Side-chain swaps in a minibinder against PurS

The target was PurS, a subunit of phosphoribosylformylglycinamidine synthase, from Synechococcales. The site lay mostly along its beta strands and took in a neighbouring loop and part of a helix.

Target sequence: MPRYQARVLVHLRPSVLDPAGEATRSAASRLGVQGIERLRIGKAVELELEASDEADARQQVELLSDRLLANPVIENWTLELKLS

Starting minibinder, 80 residues: GVIEVDIYYNEEGNIGVIKTYDDEEDESLKLFLDKPEYTKEDYEEIVKSLREYIEEEGDKAPKSVKVLLKAFEAIVKAMQ

Predicted starting complex, target first:
Amino acid sequence: MPRYQARVLVHLRPSVLDPAGEATRSAASRLGVQGIERLRIGKAVELELEASDEADARQQVELLSDRLLANPVIENWTLELKLS
Amino acid sequence: GVIEVDIYYNEEGNIGVIKTYDDEEDESLKLFLDKPEYTKEDYEEIVKSLREYIEEEGDKAPKSVKVLLKAFEAIVKAMQ
């Protein structure tokens, strides 16, 4: 059965405040990295799975992302999937 | 242009993905950090690669890449 690598990037929706992102942007400025207008913090979740094809793998990871990996009230996610 | 940065941390708390955006289109850079833990030497290699890219591109180098370079230079400096 084919094996897939998946990377799910979970991030706050744009309307949700990100104090950690702003603190990081401010710290970067103090270290001399000036010019960042907006900085947002998210989570990268890496997983591998066996699936019959790419559509099957995507469906399984999307289910996991929607039900477990992201809080649907405040977070969105994107998926990057490739055959191992 | 507008420079925006998204930083994604992996489950171990290390940076897994950095995305930078320049609103002058299609010139965003996505950098994958594929190790669970990076050494100072690893970051120095990233800095070197970014500097070489900027030197090759000259005035065409996106501002987002220059901001990313400054971010990694700051990390290296902080690891002394």

All structures and binding outcomes here were predicted by a model, and none was measured. Each trial was built on and compared with the incumbent, the best design up to that point.

1. N10D was a predicted loss for binding. It put a negative charge in the binder loop after the first strand. Neither version could be placed reliably on the target, so no contact explained the loss, and the starting design remained the incumbent.

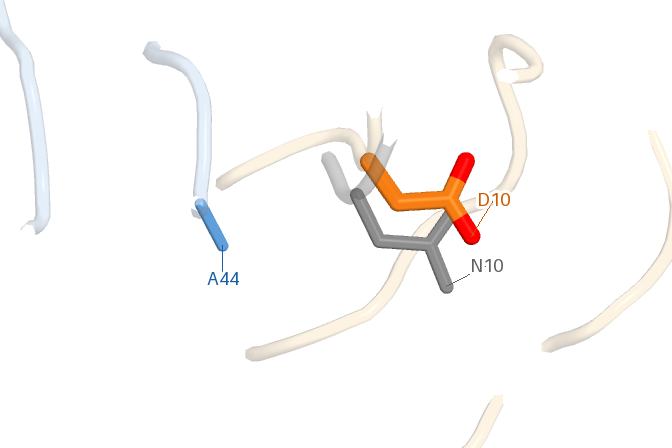
N10D near target Ala44, with the old side chain in gray, the new one in orange and the target in blue. Dashes in these pictures mark polar contacts in a single prediction; the description keeps to bonds found in a majority of the models.

2. The model estimated that E4W/I7H/K19L diminished binding. The binder's first strand traded an acid for a large aromatic and an isoleucine for a more polar ring, while its second strand lost a lysine. With no dependable pose before or after, the blame could not be divided.

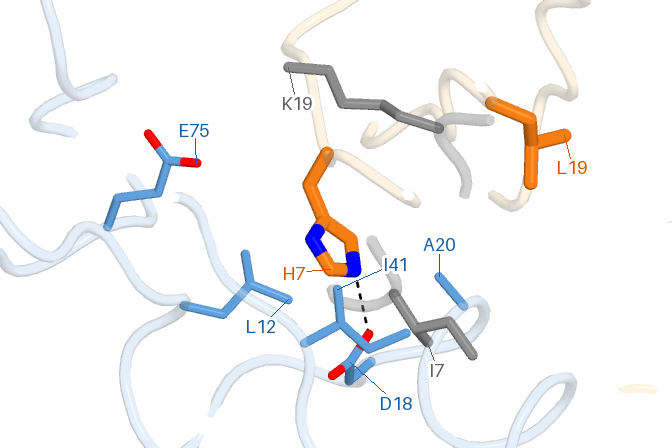
I7H and K19L with target Leu12, Asp18, Ala20, Ile41 and Glu75, the old binder laid onto the new pose.

3. With V5Y, the binder was expected to bind more weakly than the incumbent. Tyrosine may have been too bulky or polar for this first-strand position, but the docking stayed too uncertain to tell.

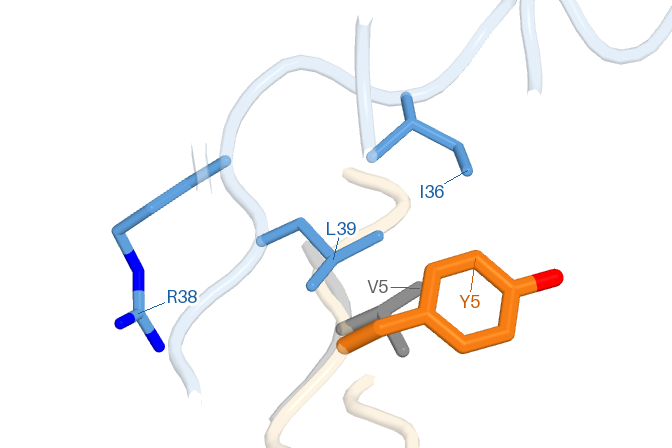
V5Y with target Ile36, Arg38 and Leu39.

4. E4A/D6I/A74S was a computed loss for binding. It removed two acids from the binder's first strand and added a hydroxyl to its second helix. The model again settled on no clear binding mode, leaving the cause open.

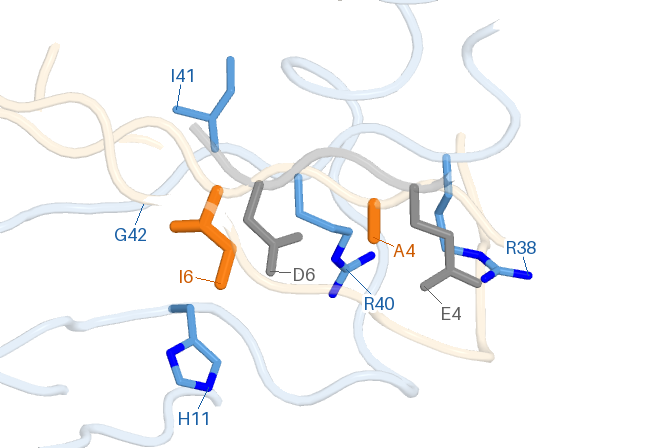
D6I and E4A with target His11, Arg38, Arg40, Ile41 and Gly42.

5. By the model's estimate, D6Y reduced binding. Aromatic residues generally suit a beta strand better than aspartate does, yet this one gave the binder no well-defined place on the target.

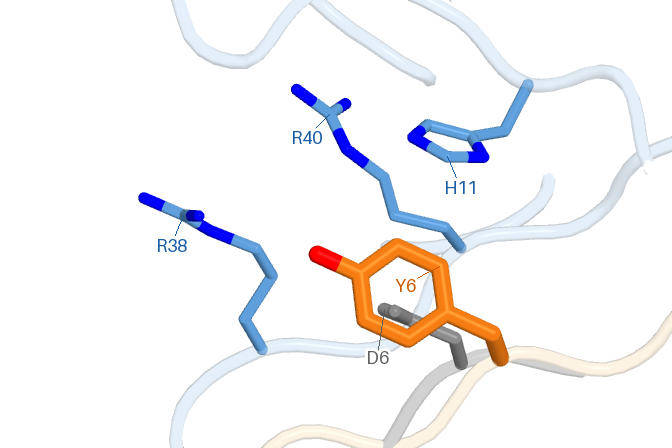
D6Y with target His11, Arg38 and Arg40.

6. The K19V binder was predicted to bind more weakly than the incumbent. A long, charged side chain on its second strand became short and hydrophobic, and neither version offered trustworthy contacts to compare.

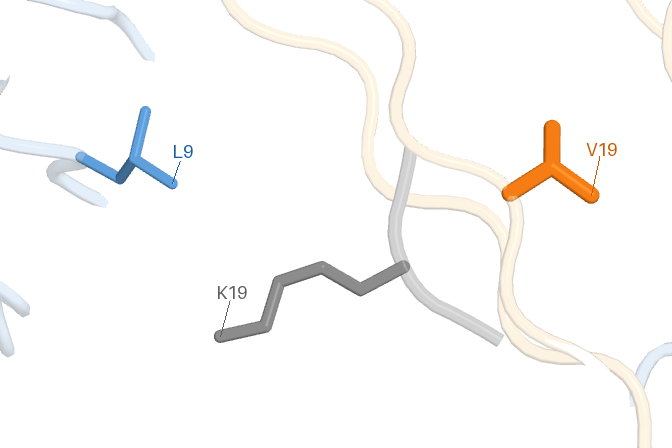
K19V with target Leu9.

7. D6L was a modelled loss for binding, with the pose still unresolved. Isoleucine, tyrosine and leucine at binder position 6 had now all appeared in poorer variants, which suggested that hydrophobicity there was not what the design lacked. None of the swaps so far was kept.

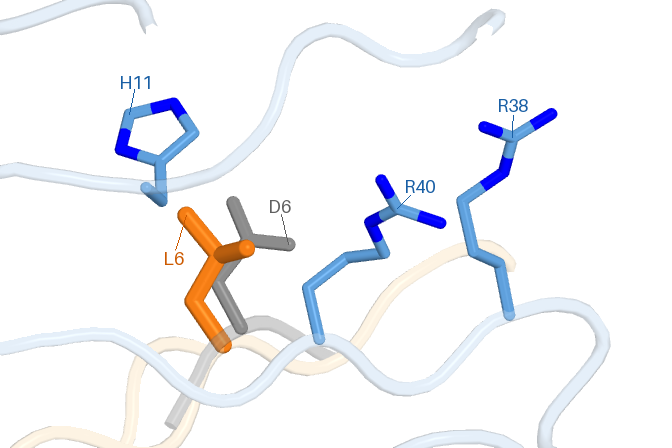
D6L with target His11, Arg38 and Arg40.

8. The model estimated that V2G greatly boosted binding, and this variant became the incumbent. The binder now had a defined pose, in which Gly2, just ahead of its first strand, only grazed target Gly35 and Glu37. So light a contact was unlikely to supply the gain itself. More plausibly, removing the branched valine relieved crowding or freed the backbone, letting the binder's first strand pair with the target strand running from Arg38 to Ala44.

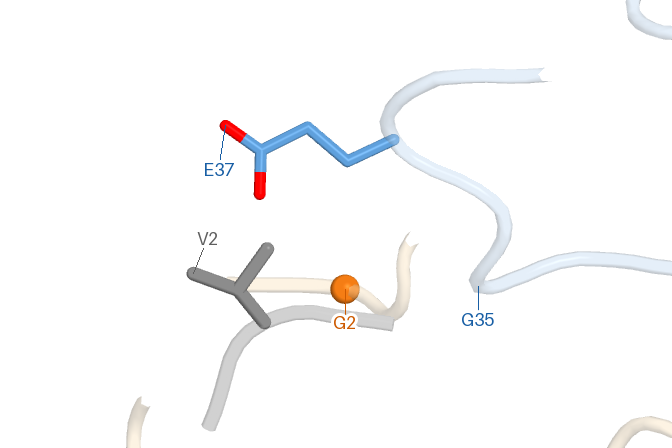
V2G with target Gly35 and Glu37.

9. With Y9L, the binder was predicted to bind more strongly than the incumbent, and the swap was carried forward. Both tyrosine and leucine at this first-strand position rested against target Ile41 and made backbone hydrogen bonds to target Gly42 and Ala44. The unchanged contacts did not explain the gain, although a smaller, fully aliphatic side chain may have fitted the isoleucine better.

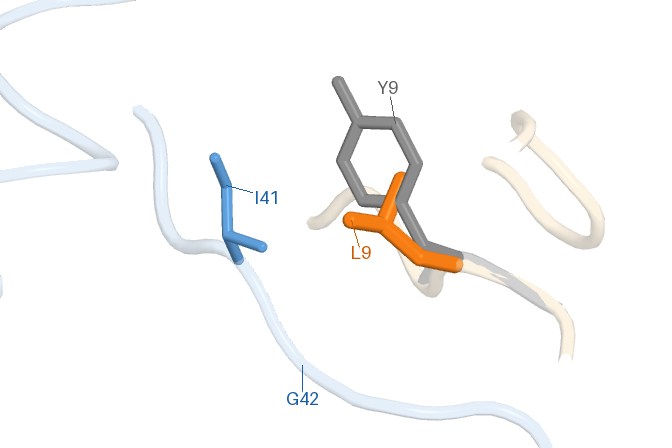
Y9L with target Ile41 and Gly42.

10. V5M/A71F/A78V was a predicted gain for binding, and all three swaps were kept. On the binder's first strand, Met5 did what valine had done, contacting target Ile36 and Leu39 while its backbone bonded to target Arg38 and Arg40. More changed on the binder's second helix. Ala71 had touched target Val33, whereas Phe71 reached target Ala28, and Val78 met target Leu31 where alanine had made no lasting contact. Binder Val67 and Ala74 also picked up target Gly35 and Leu31, respectively. Larger hydrophobic side chains probably seated this helix better against the target's nonpolar helix and loop, but the trial could not credit any single swap.

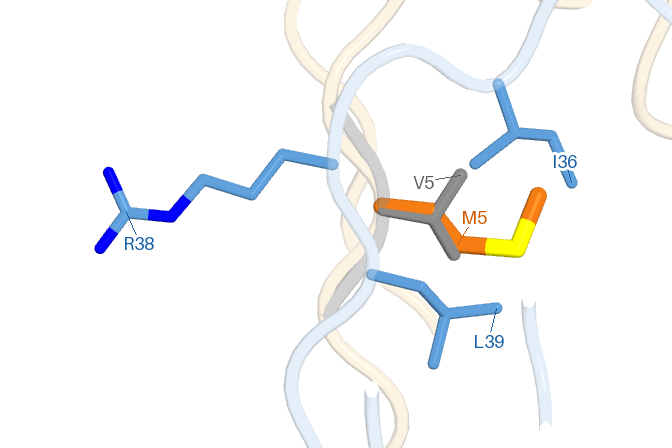
V5M with target Ile36, Arg38 and Leu39.

11. The model estimated that K19L sharply diminished binding, so it was dropped. Lys19, on the binder's second strand, had only brushed target Leu9, yet with leucine the complex no longer had a reliable pose. That faint contact could not account for so large a loss. Since valine had also fared worse in trial 6, the lysine may have supported the binder's own fold or kept that surface suitably polar.

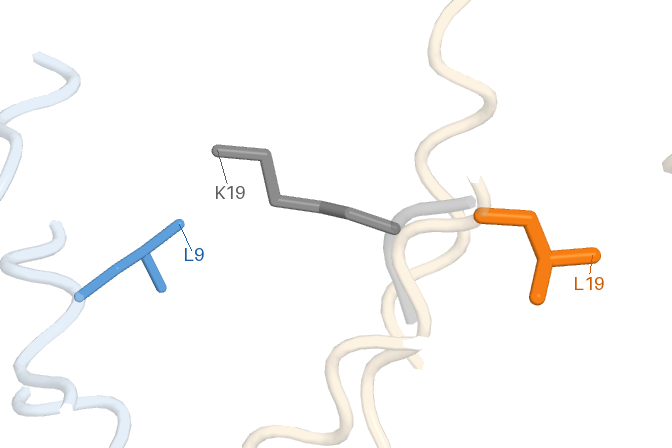
K19L with target Leu9.

12. The I3W binder was expected to bind far more weakly than the incumbent and was set aside. Trp3, at the start of the binder's first strand, kept isoleucine's backbone hydrogen bonds to target Gly35 and Glu37 and also pressed against Gly35. Elsewhere, binder Val67 lost its contact with that glycine, binder Val17 left target Leu9, and the salt bridge from binder Asp34 to target Arg7 broke. Binder Asp23 also came close to the like-charged target Glu37. The bulky indole seemed to have shifted the binder, gaining a local contact at the expense of the wider interface.

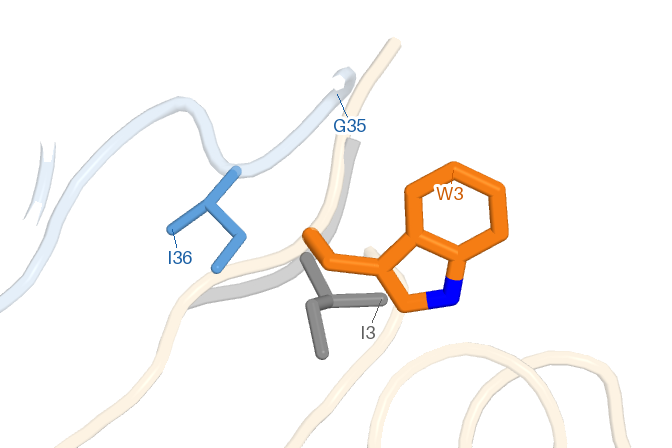
I3W with target Gly35 and Ile36.

13. F32D was about binding-neutral in the prediction, so the incumbent kept Phe32. On the binder's third strand, the phenyl ring had lain against target Arg7, and aspartate formed a salt bridge with it instead. However, binder Asp34 lost its own bridge to Arg7, and binder Lys30 now sat near that arginine's like charge. Binder Val17 moved from target Leu9 to Arg7. The new ion pair apparently just replaced an existing one.

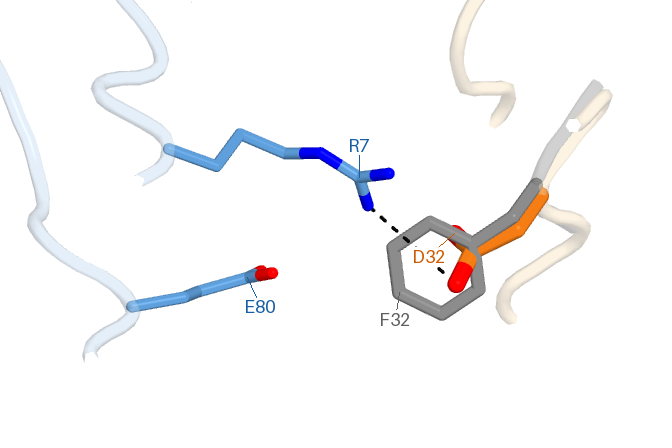
F32D with target Arg7 and Glu80.

14. By the model's estimate, F71V weakened binding, and phenylalanine stayed. From the binder's second helix, Phe71 had packed against target Ala28, while valine only skimmed target Val33 and Ile36. Hydrophobicity alone therefore seemed insufficient without the reach of the ring. This supported a role for Phe71 in trial 10, though it did not settle what the other two swaps had added.

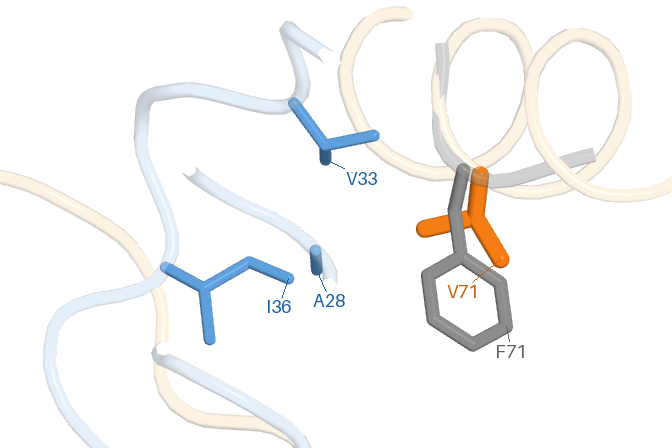
F71V with target Ala28, Val33 and Ile36.

15. With I3K/L9G/K30D, the binder was predicted to bind far more weakly than the incumbent, and the swaps were discarded. Previously, binder Ile3 had made backbone bonds to target Gly35 and Glu37, binder Leu9 had covered target Ile41 while pairing with Gly42 and Ala44, and binder Lys30 had formed a salt bridge with target Glu80. The variant had no convincing pose. Glycine could have loosened the first strand as well as removing its packing there, aspartate on the third strand could have repelled Glu80, and lysine put a charge in place of a nonpolar side chain. Their effects could not be separated.

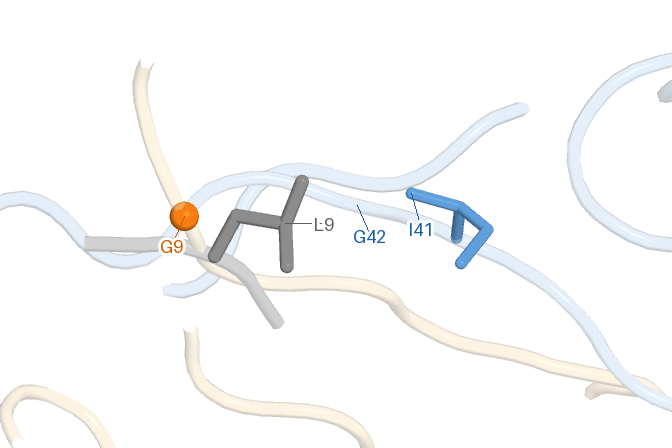
L9G with target Ile41 and Gly42, the variant laid onto the earlier design's pose.

16. I7Y/Y8F/L9T was a large computed loss for binding, and the incumbent stood. All three swaps fell on the binder's pairing strand. Ile7 had rested on target Leu39 with backbone bonds to Arg40 and Gly42, Tyr8 had spanned target Leu9 to His11 and Gly42 to Ala44, and binder Leu9 had sat on target Ile41. Afterwards the model could not place the binder with any certainty. Extra bulk at position 7, a missing hydroxyl at 8 or a shorter, polar side chain at 9 could each have contributed.

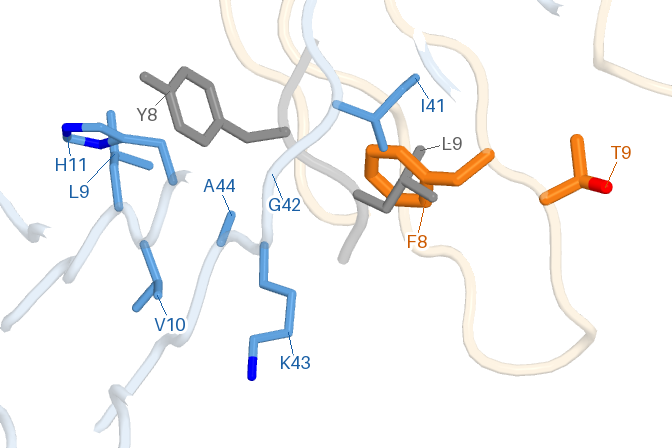
Y8F and L9T with target Leu9, Val10, His11 and Ile41 to Ala44, the variant laid onto the earlier design's pose.

The best design overall was the one from trial 10, carrying V2G/V5M/Y9L/A71F/A78V. It ranked far above the start in predicted binding, and its interface was modelled with confidence.

Final sequence: GGIEMDIYLNEEGNIGVIKTYDDEEDESLKLFLDKPEYTKEDYEEIVKSLREYIEEEGDKAPKSVKVLLKFFEAIVKVMQ

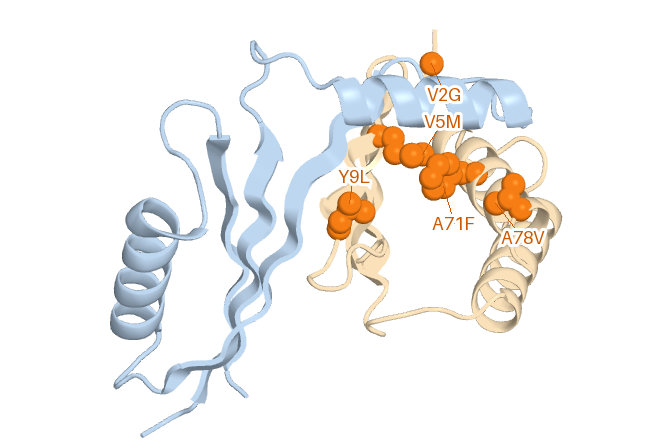
The whole final complex, with the target in pale blue, the binder in pale orange and the side chains that differ from the start as orange spheres.

For this target, the predictions favored a binder whose first strand paired with the target backbone from Gly35 to Ala44, through binder positions 3, 5, 7 and 9. In the best design these held medium-sized hydrophobic side chains: Ile3, Met5 against target Ile36 and Leu39, Ile7 against Leu39, and Leu9 against Ile41. Glycine was strongly preferred to valine at binder position 2. On the strand's other face, binder Glu4 lay against target Arg38 and binder Tyr8 bridged two target strands, with binder Val17 nearby on target Leu9.

The predictions also favored nonpolar packing from the binder's second helix, with a large ring at position 71 reaching target Ala28, Ala74 and Val78 meeting target Leu31, and Val67 and Lys70 lying on the target loop. Complementary charges completed the interface, binder Lys30 with target Glu80 and binder Asp34 with target Arg7, while binder position 32 accepted phenylalanine or aspartate about equally. The single swaps to avoid were tryptophan at 3, valine or leucine at 19, valine at 71 and, at least in the starting background, tyrosine at 5 or a hydrophobic residue at 6. Shrinking position 9, changing Ile7 or Tyr8, and reversing the charge at 30 also looked risky, though these were tested only in combination.